Minibinder design against a Treponema YhcG N-terminal domain-containing protein

Target sequence: MSKLYKEISSILRTARANAYKAVNFAMVTSYWSVGQIIVEDEQNGNERAEYGKTVLEELSKKLTAEFGKGFDESNLCYMRLFCQTYKNCDSLRPELTWTHYRLLLRAKDETARNWYMNEAAKNTADICKILSGRM

Starting binder: NPPLSDEEIEEIVDEFLEYLENNGFDPEDESHRELAAMMIRHYGREHGAEEAEEYARELAEEMEDAREMDRQAQEMGLELLL

All structures and effects below were computed, not measured, with each outcome drawn from a comparison of predicted interfaces.

1. The first variant, Glu30→Asp + Ala36→Trp, changed binder helix 2, where Glu30 lay against target Ile127 and Ala36 against target Leu103. It came out behind the starting design in the prediction, so that design remained the template. Asp30 kept its contact, but Trp36 only grazed Leu103, suggesting that the large ring fitted poorly.

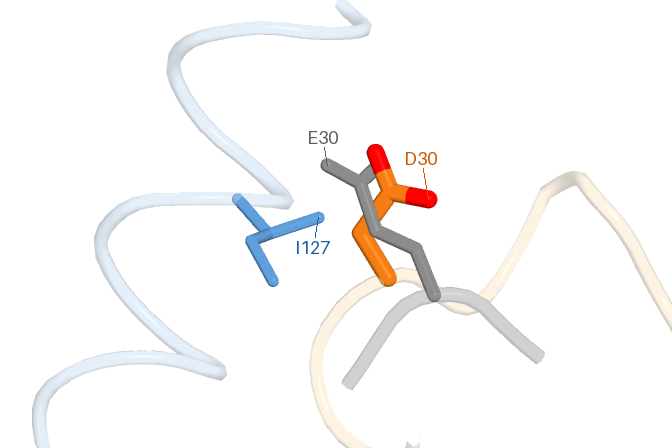
Glu30→Asp beside target Ile127, with the old side chain gray, the new one orange and target residues blue. These views use one predicted model apiece and draw its polar contacts as dashes; the discussion ignores those that don't recur across predictions.

2. Glu34→Asn + Glu58→Ala + Leu59→Ile altered a glutamate near target Asn123 and two helix 3 residues: Glu58 formed a salt bridge with target Arg106, and Leu59 met target Leu103 and Arg106. The set was predicted to be tolerated but was not adopted. Asn34 hydrogen-bonded to Asn123, perhaps offsetting the lost salt bridge, while Ile59 retained only Leu103.

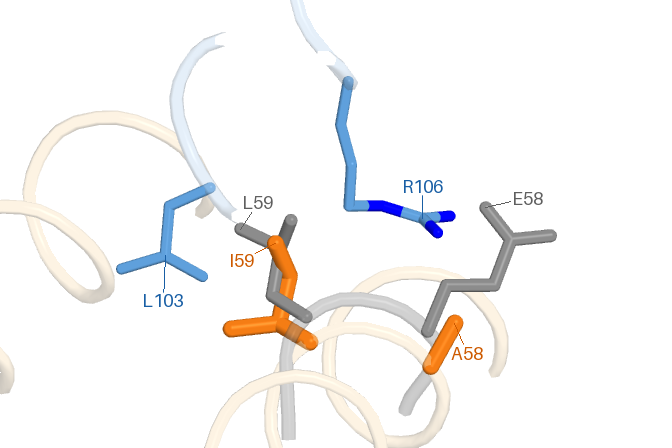
Leu59→Ile and Glu58→Ala with target Leu103 and Arg106.

3. Leu59→Tyr + Leu81→Phe placed aromatic rings at the same Leu103/Arg106 contact and near the binder's C-terminus, where Leu81 brushed target Val23. The variant underperformed badly in silico. Phe81 reached target Ala15, Arg16 and Ala19, and Tyr59 kept Leu103, but binder Met38 and His42 lost target Trp115. The added bulk may have displaced helix 2.

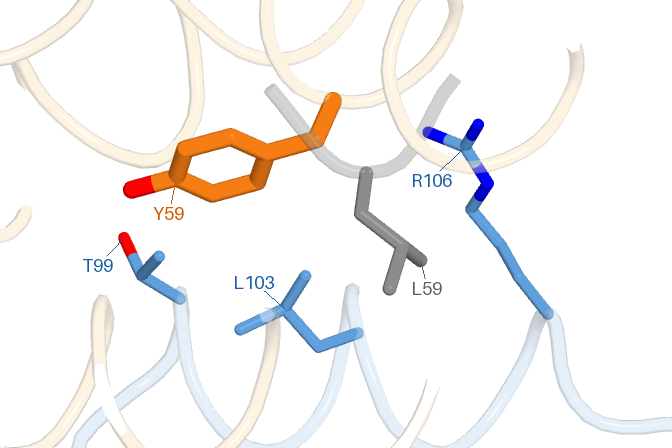
Leu59→Tyr with target Thr99, Leu103 and Arg106.

4. In Ser31→Leu + Met38→Tyr + Gln74→Leu, Ser31 had hydrogen-bonded to target His100 and Thr124, Met38 had rested on target Trp115, Tyr116 and Glu119, and Gln74 had bonded to target Asn24 and the Tyr20 backbone. The combination was predicted to be severely damaging, and no reliable complex emerged. Leucine cannot make those side-chain hydrogen bonds, a plausible cause, though no mutation was isolated.

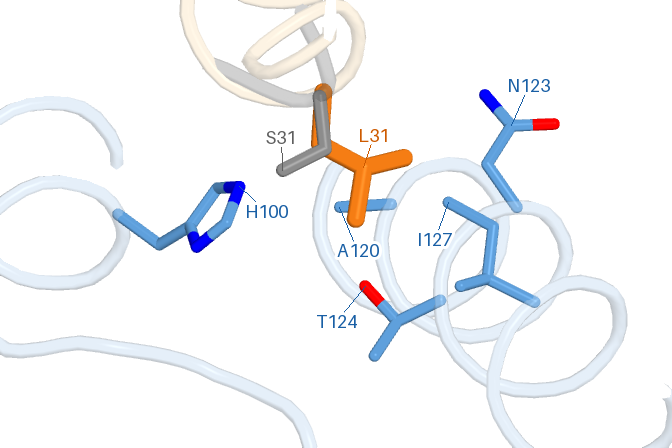
Ser31→Leu with target His100, Ala120, Asn123, Thr124 and Ile127.

5. Gln72→Glu + Ala73→Gly changed helix 3 where Gln72 met target Lys69 and the Gly70 backbone, and Ala73 touched target Met27. The variant came out level in the prediction and was not kept. Glu72 stayed against Lys69 without the backbone bond, and Gly73 made only faint contacts, so neither original side chain appeared essential.

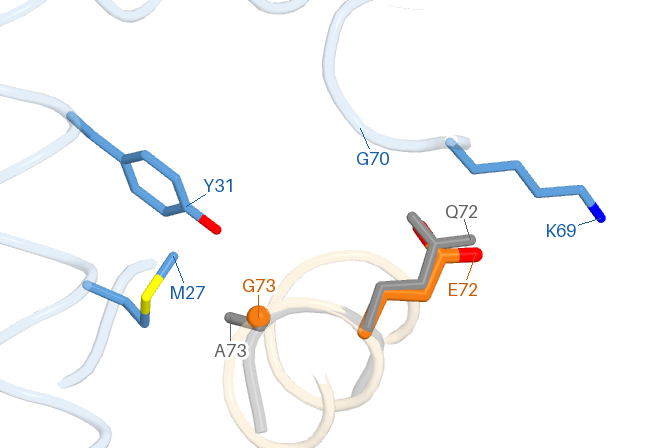
Gln72→Glu and Ala73→Gly with target Met27, Tyr31, Lys69 and Gly70.

6. His32→Gln + Gly77→Ala involved a helix 2 histidine that bonded to target Thr97 and touched Thr99 and His100, and a helix 3 glycine loosely near target Val23 and Met27. This variant outperformed the template in silico and replaced it. Gln32 reproduced the histidine's contacts, while Ala77 settled against target Tyr20 and Val23. Alanine adds a methyl group and favors helices more than glycine does, making it the likelier contributor.

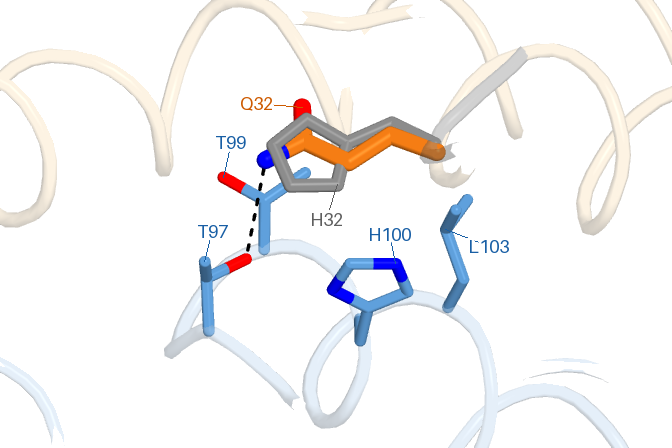
His32→Gln with target Thr97, Thr99, His100 and Leu103.

7. Leu35→Lys + Asp70→Tyr replaced a helix 2 leucine nestled among target His100, Leu103, Leu104, Tyr116 and Ala120, and a helix 3 aspartate bonded to target Thr97, Thr99 and the Trp98 backbone. The pair was predicted to be highly damaging, leaving the binder without a trustworthy placement. Burying a charge in a largely nonpolar pocket or disrupting the aspartate's bonds could each explain this.

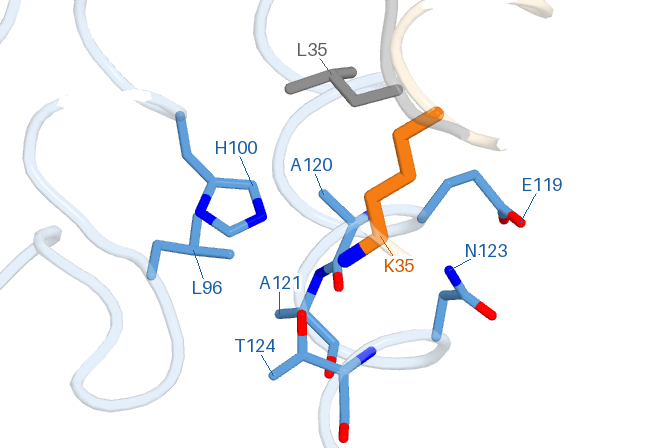
Leu35→Lys, laid onto the template's pose, with target residues including His100, Ala120 and Thr124.

8. In Pro3→Leu + Glu62→Gln + Leu78→Glu, Pro3 had no stable target contact, Glu62 bonded to target Tyr78 and formed salt bridges with Arg102 and Arg106, and binder Leu78 skimmed target Arg16. The trio was predicted to be advantageous and became the template. Gln62 lay against all of its former partners and hydrogen-bonded to Tyr78 and Arg102, binder Glu78 met target Tyr20, and Leu3 stayed clear. A neutral amide apparently sufficed between the arginines, although credit could not be assigned.

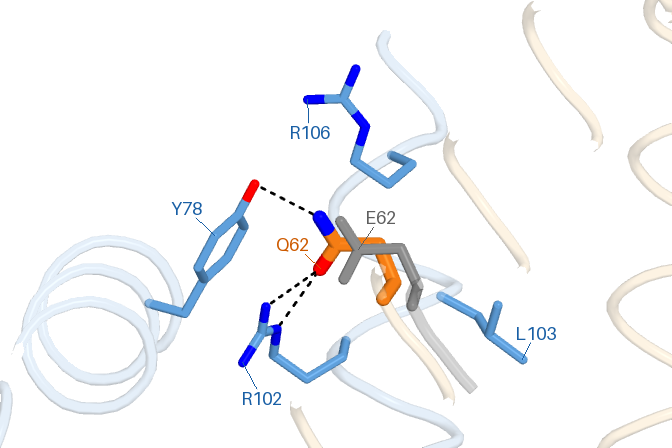
Glu62→Gln with target Tyr78, Arg102, Leu103 and Arg106.

9. Met39→Tyr + Ala66→Tyr enlarged one residue on each binding helix: Met39 contacted target Leu103, Ala107 and Tyr116, and Ala66 contacted target Thr99 and Arg102. The variant came out far behind in the prediction. Both tyrosines added contacts, including a bond from Tyr39 to the Leu103 backbone, but binder Leu35 lost target Ala120, and binder Met38 and His42 lost target Trp115. The rings probably wedged the surfaces apart.

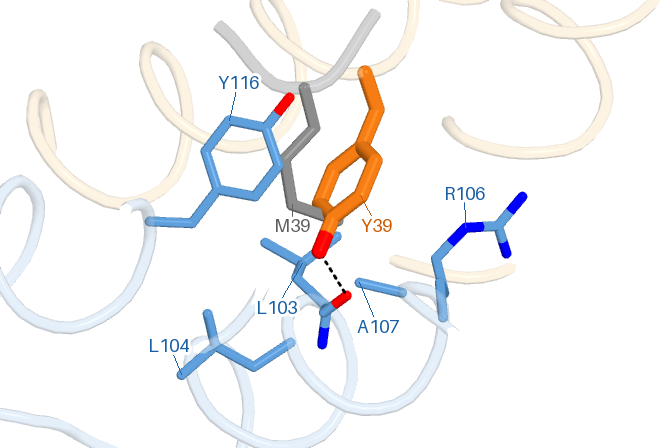
Met39→Tyr with target Leu103, Leu104, Arg106, Ala107 and Tyr116.

10. Ser31→Gln + Met63→Asn + Met69→Thr changed the serine bonded to target His100 and Thr124, along with two helix 3 methionines. Met63 covered target Thr99 and Leu103, and Met69 reached target Tyr31, Gly70, Phe71 and Trp98. In silico, the variant underperformed by a wide margin. Gln31 lost the hydrogen bonds, Asn63 had no lasting contact, and Thr69 kept only Tyr31 and Trp98. Polar and nonpolar losses likely added up.

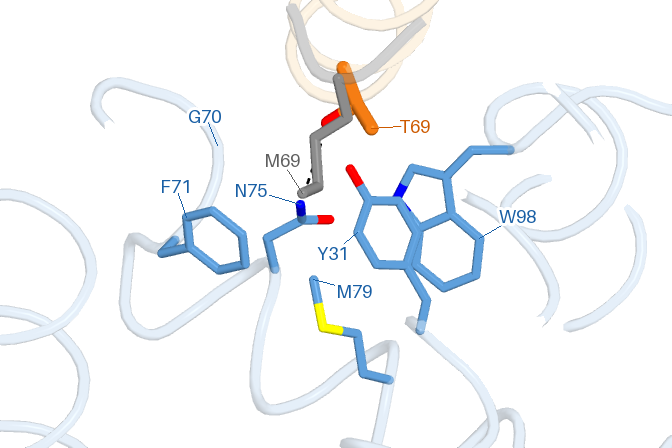
Met69→Thr with target Tyr31, Gly70, Phe71, Asn75, Met79 and Trp98.

11. Leu35→Arg + Asp70→Tyr revisited the leucine in the pocket around target Leu103 and Tyr116, and the aspartate bonded to target Thr97 through Thr99. This too was predicted to be severely damaging, with no dependable binding mode. Arginine would also bury a charge, but because Tyr70 accompanied both Leu35 mutations, the two positions' roles remained entangled.

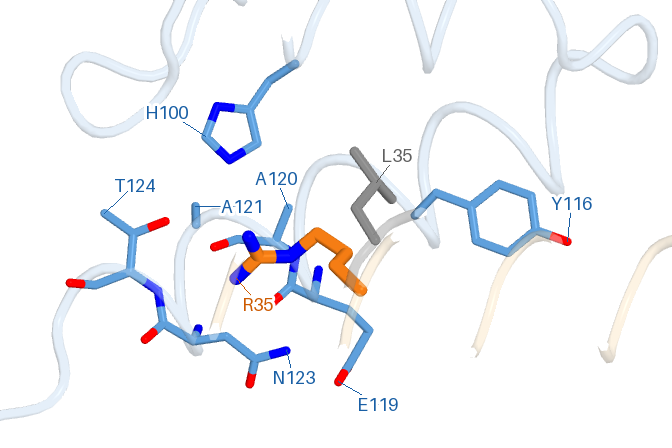
Leu35→Arg, laid onto the template's pose, with target residues including His100, Tyr116 and Ala120.

12. Glu30→Arg + Gln32→His + His42→Asp all fell in helix 2. Glu30 now lacked a consistent partner, Gln32 bonded to target Thr97, and His42 touched target Trp115 and bonded to Tyr116. The prediction showed little change, and the template stood. Arg30 reached target Ile127, His32 matched the glutamine, and Asp42 kept the Tyr116 bond while losing Trp115. The reversion at position 32 hinted that Ala77 had driven the gain in variant 6.

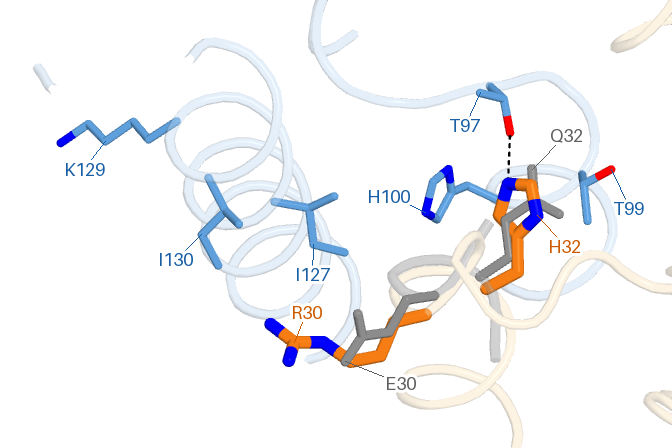
Gln32→His and Glu30→Arg with target residues including Thr97, His100 and Ile127.

13. Ala36→Val + Tyr55→His + Ala77→Arg replaced alanines facing target Leu103 and target Tyr20 and Val23, respectively, plus a helix 3 tyrosine bonded to the target Arg106 backbone. The variant came out behind in the prediction. Val36 and Arg77 kept their contacts, and Arg77 added a bond to target Asn24, but His55 scarcely reached Arg106. That lost bond or crowding at either alanine site may have been responsible.

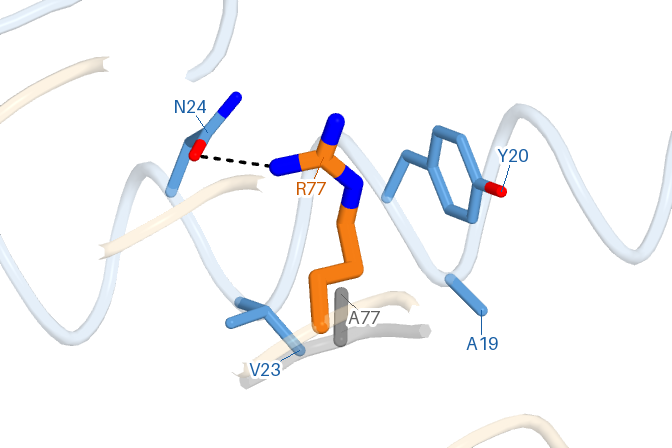
Ala77→Arg with target Ala19, Tyr20, Val23 and Asn24.

14. For Glu34→Asp + Met38→Phe + Met69→Lys, the original residues lay loosely by target Asn123, against target Trp115 and Tyr116, and against target Tyr31, Phe71 and Trp98, respectively. The mutations were predicted to be tolerated but were not carried forward. Asp34 bonded to Asn123, and Phe38 added target Glu119. Binder Lys69 left the aromatic residues for a salt bridge with target Asp72, which may have compensated.

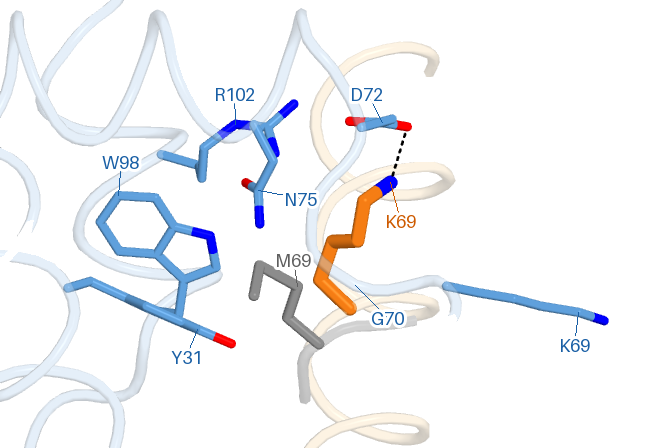
Met69→Lys with target residues including Tyr31, Asp72, Asn75 and Trp98.

15. Ala66→Gln + Gln74→Leu changed the alanine against target Thr99 and Arg102 and a glutamine that by now only brushed target Tyr20. The pair strongly underperformed in silico. Gln66 hydrogen-bonded to target Asn75, Trp98 and Arg102, and Leu74 met Tyr20, yet binder Ser31 and Tyr55 lost their bonds to target Thr124 and Arg106. Accommodating the longer side chain at 66 may have shifted the whole binder.

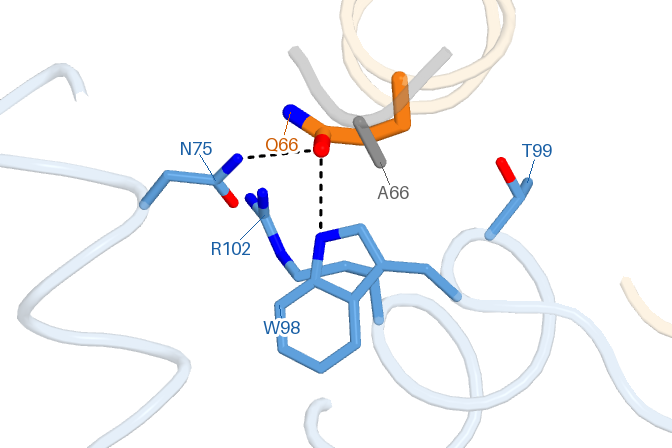
Ala66→Gln with target Asn75, Trp98, Thr99 and Arg102.

16. Glu30→Ile + Ala66→Ser + Glu68→Gln altered the unengaged Glu30, the same alanine, and a helix 3 glutamate beside target Lys69. The variant fell far behind in the prediction, with no credible docked structure. The contacts offered no explanation for such modest changes. If Ser66 was responsible, the site may be sensitive to polarity as well as size.

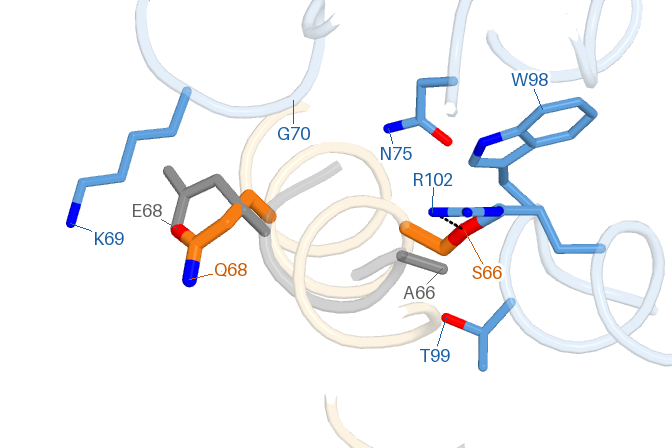
Ala66→Ser and Glu68→Gln with target residues including Lys69, Thr99 and Arg102.

17. In Glu28→Asp + Ser31→Thr + Met63→Ile, Glu28 sat in a loop without a regular partner, Ser31 bonded to target His100 and Thr124, and Met63 covered target Thr99 and Leu103. The variant matched the template in silico without replacing it. Thr31 kept the His100 bond, and Ile63 kept the methionine's contacts. A small hydroxyl side chain and a hydrophobic one, respectively, seemed sufficient.

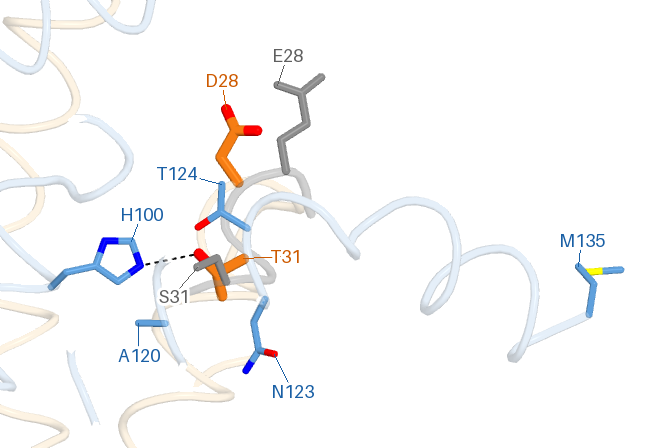
Ser31→Thr and Glu28→Asp with target residues including His100, Thr124 and Met135.

18. Gln62→Ile + Glu68→Ala removed the amide bonded to target Tyr78 and Arg102 and the glutamate beside target Lys69. The pair was predicted to be tolerated and left the template unchanged. Ala68 lost contact, while Ile62 lay against target Arg102, Leu103 and Arg106. Nonpolar contact with the leucine and the arginine stems apparently substituted for hydrogen bonding.

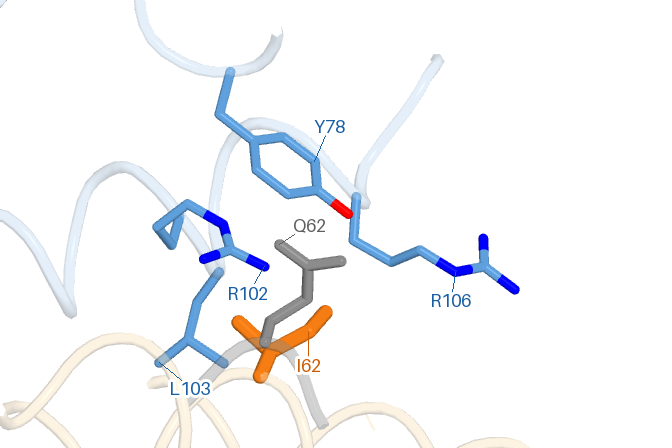
Gln62→Ile with target Tyr78, Arg102, Leu103 and Arg106.

19. Glu28→Gly + Glu30→Tyr + Ala66→Lys changed two glutamates without persistent contacts and the alanine facing target Thr99 and Arg102. The result was predicted to be highly damaging, and the binder could not be placed reliably. A long, positive side chain beside Arg102 was the likeliest cause, consistent with the other variants at 66, though all carried additional mutations.

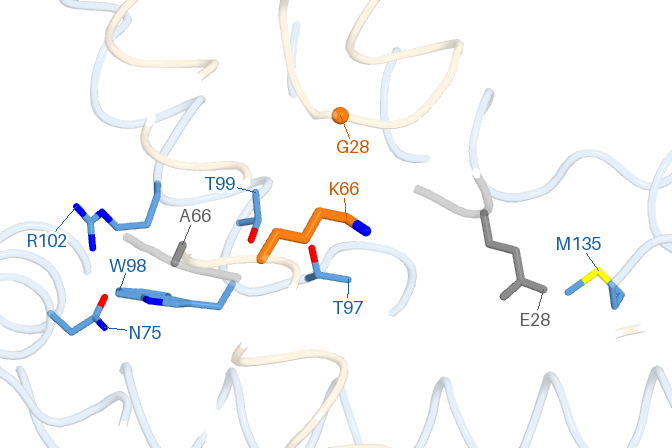
Ala66→Lys and Glu28→Gly, laid onto the template's pose, with target residues including Thr99, Arg102 and Met135.

The best design was variant 8, carrying Pro3→Leu + His32→Gln + Glu62→Gln + Gly77→Ala + Leu78→Glu. It came out far ahead of the start in the prediction, with a confidently modelled interface.

Final binder: NPLLSDEEIEEIVDEFLEYLENNGFDPEDESQRELAAMMIRHYGREHGAEEAEEYARELAEQMEDAREMDRQAQEMAEELLL

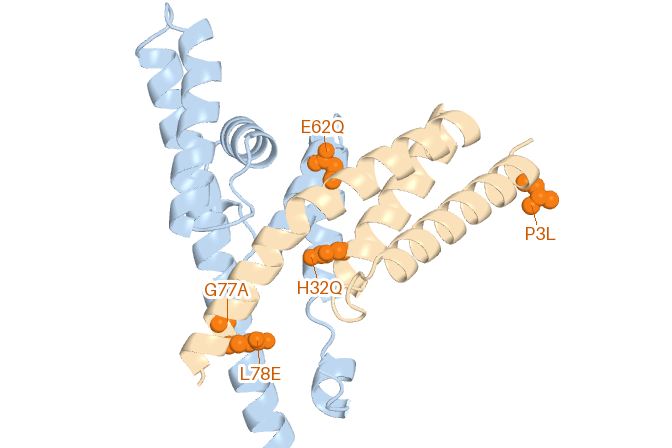
The final complex, with the target pale blue, the binder pale orange and side chains that differ from the start as orange spheres.

Against this target, the predictions favored a hydrophobic center around target Leu103 and Tyr116, supplied by binder Leu35, Met39, Leu or Ile at 59, and Met or Ile at 63, with Met or Phe at 38 beside target Trp115. The favored polar anchors on the binder were Ser or Thr at 31 for target His100, Gln or His at 32 for target Thr97, and Asp70 for target Thr97 through Thr99. Binder position 62 accepted Gln or Ile, and 69 accepted Met or Lys. Alanine was preferred at binder positions 36, 66 and 77, the last against target Tyr20 and Val23.

The predictions disfavored variants with any tested replacement of binder Ala66 or Ala36, a positive charge at 35 combined with Tyr70, tyrosine at 39 or 59, larger side chains than threonine at 31, or Asn63. These preferences were inferred from combined mutations, and new contacts did not help when established ones were lost along the way.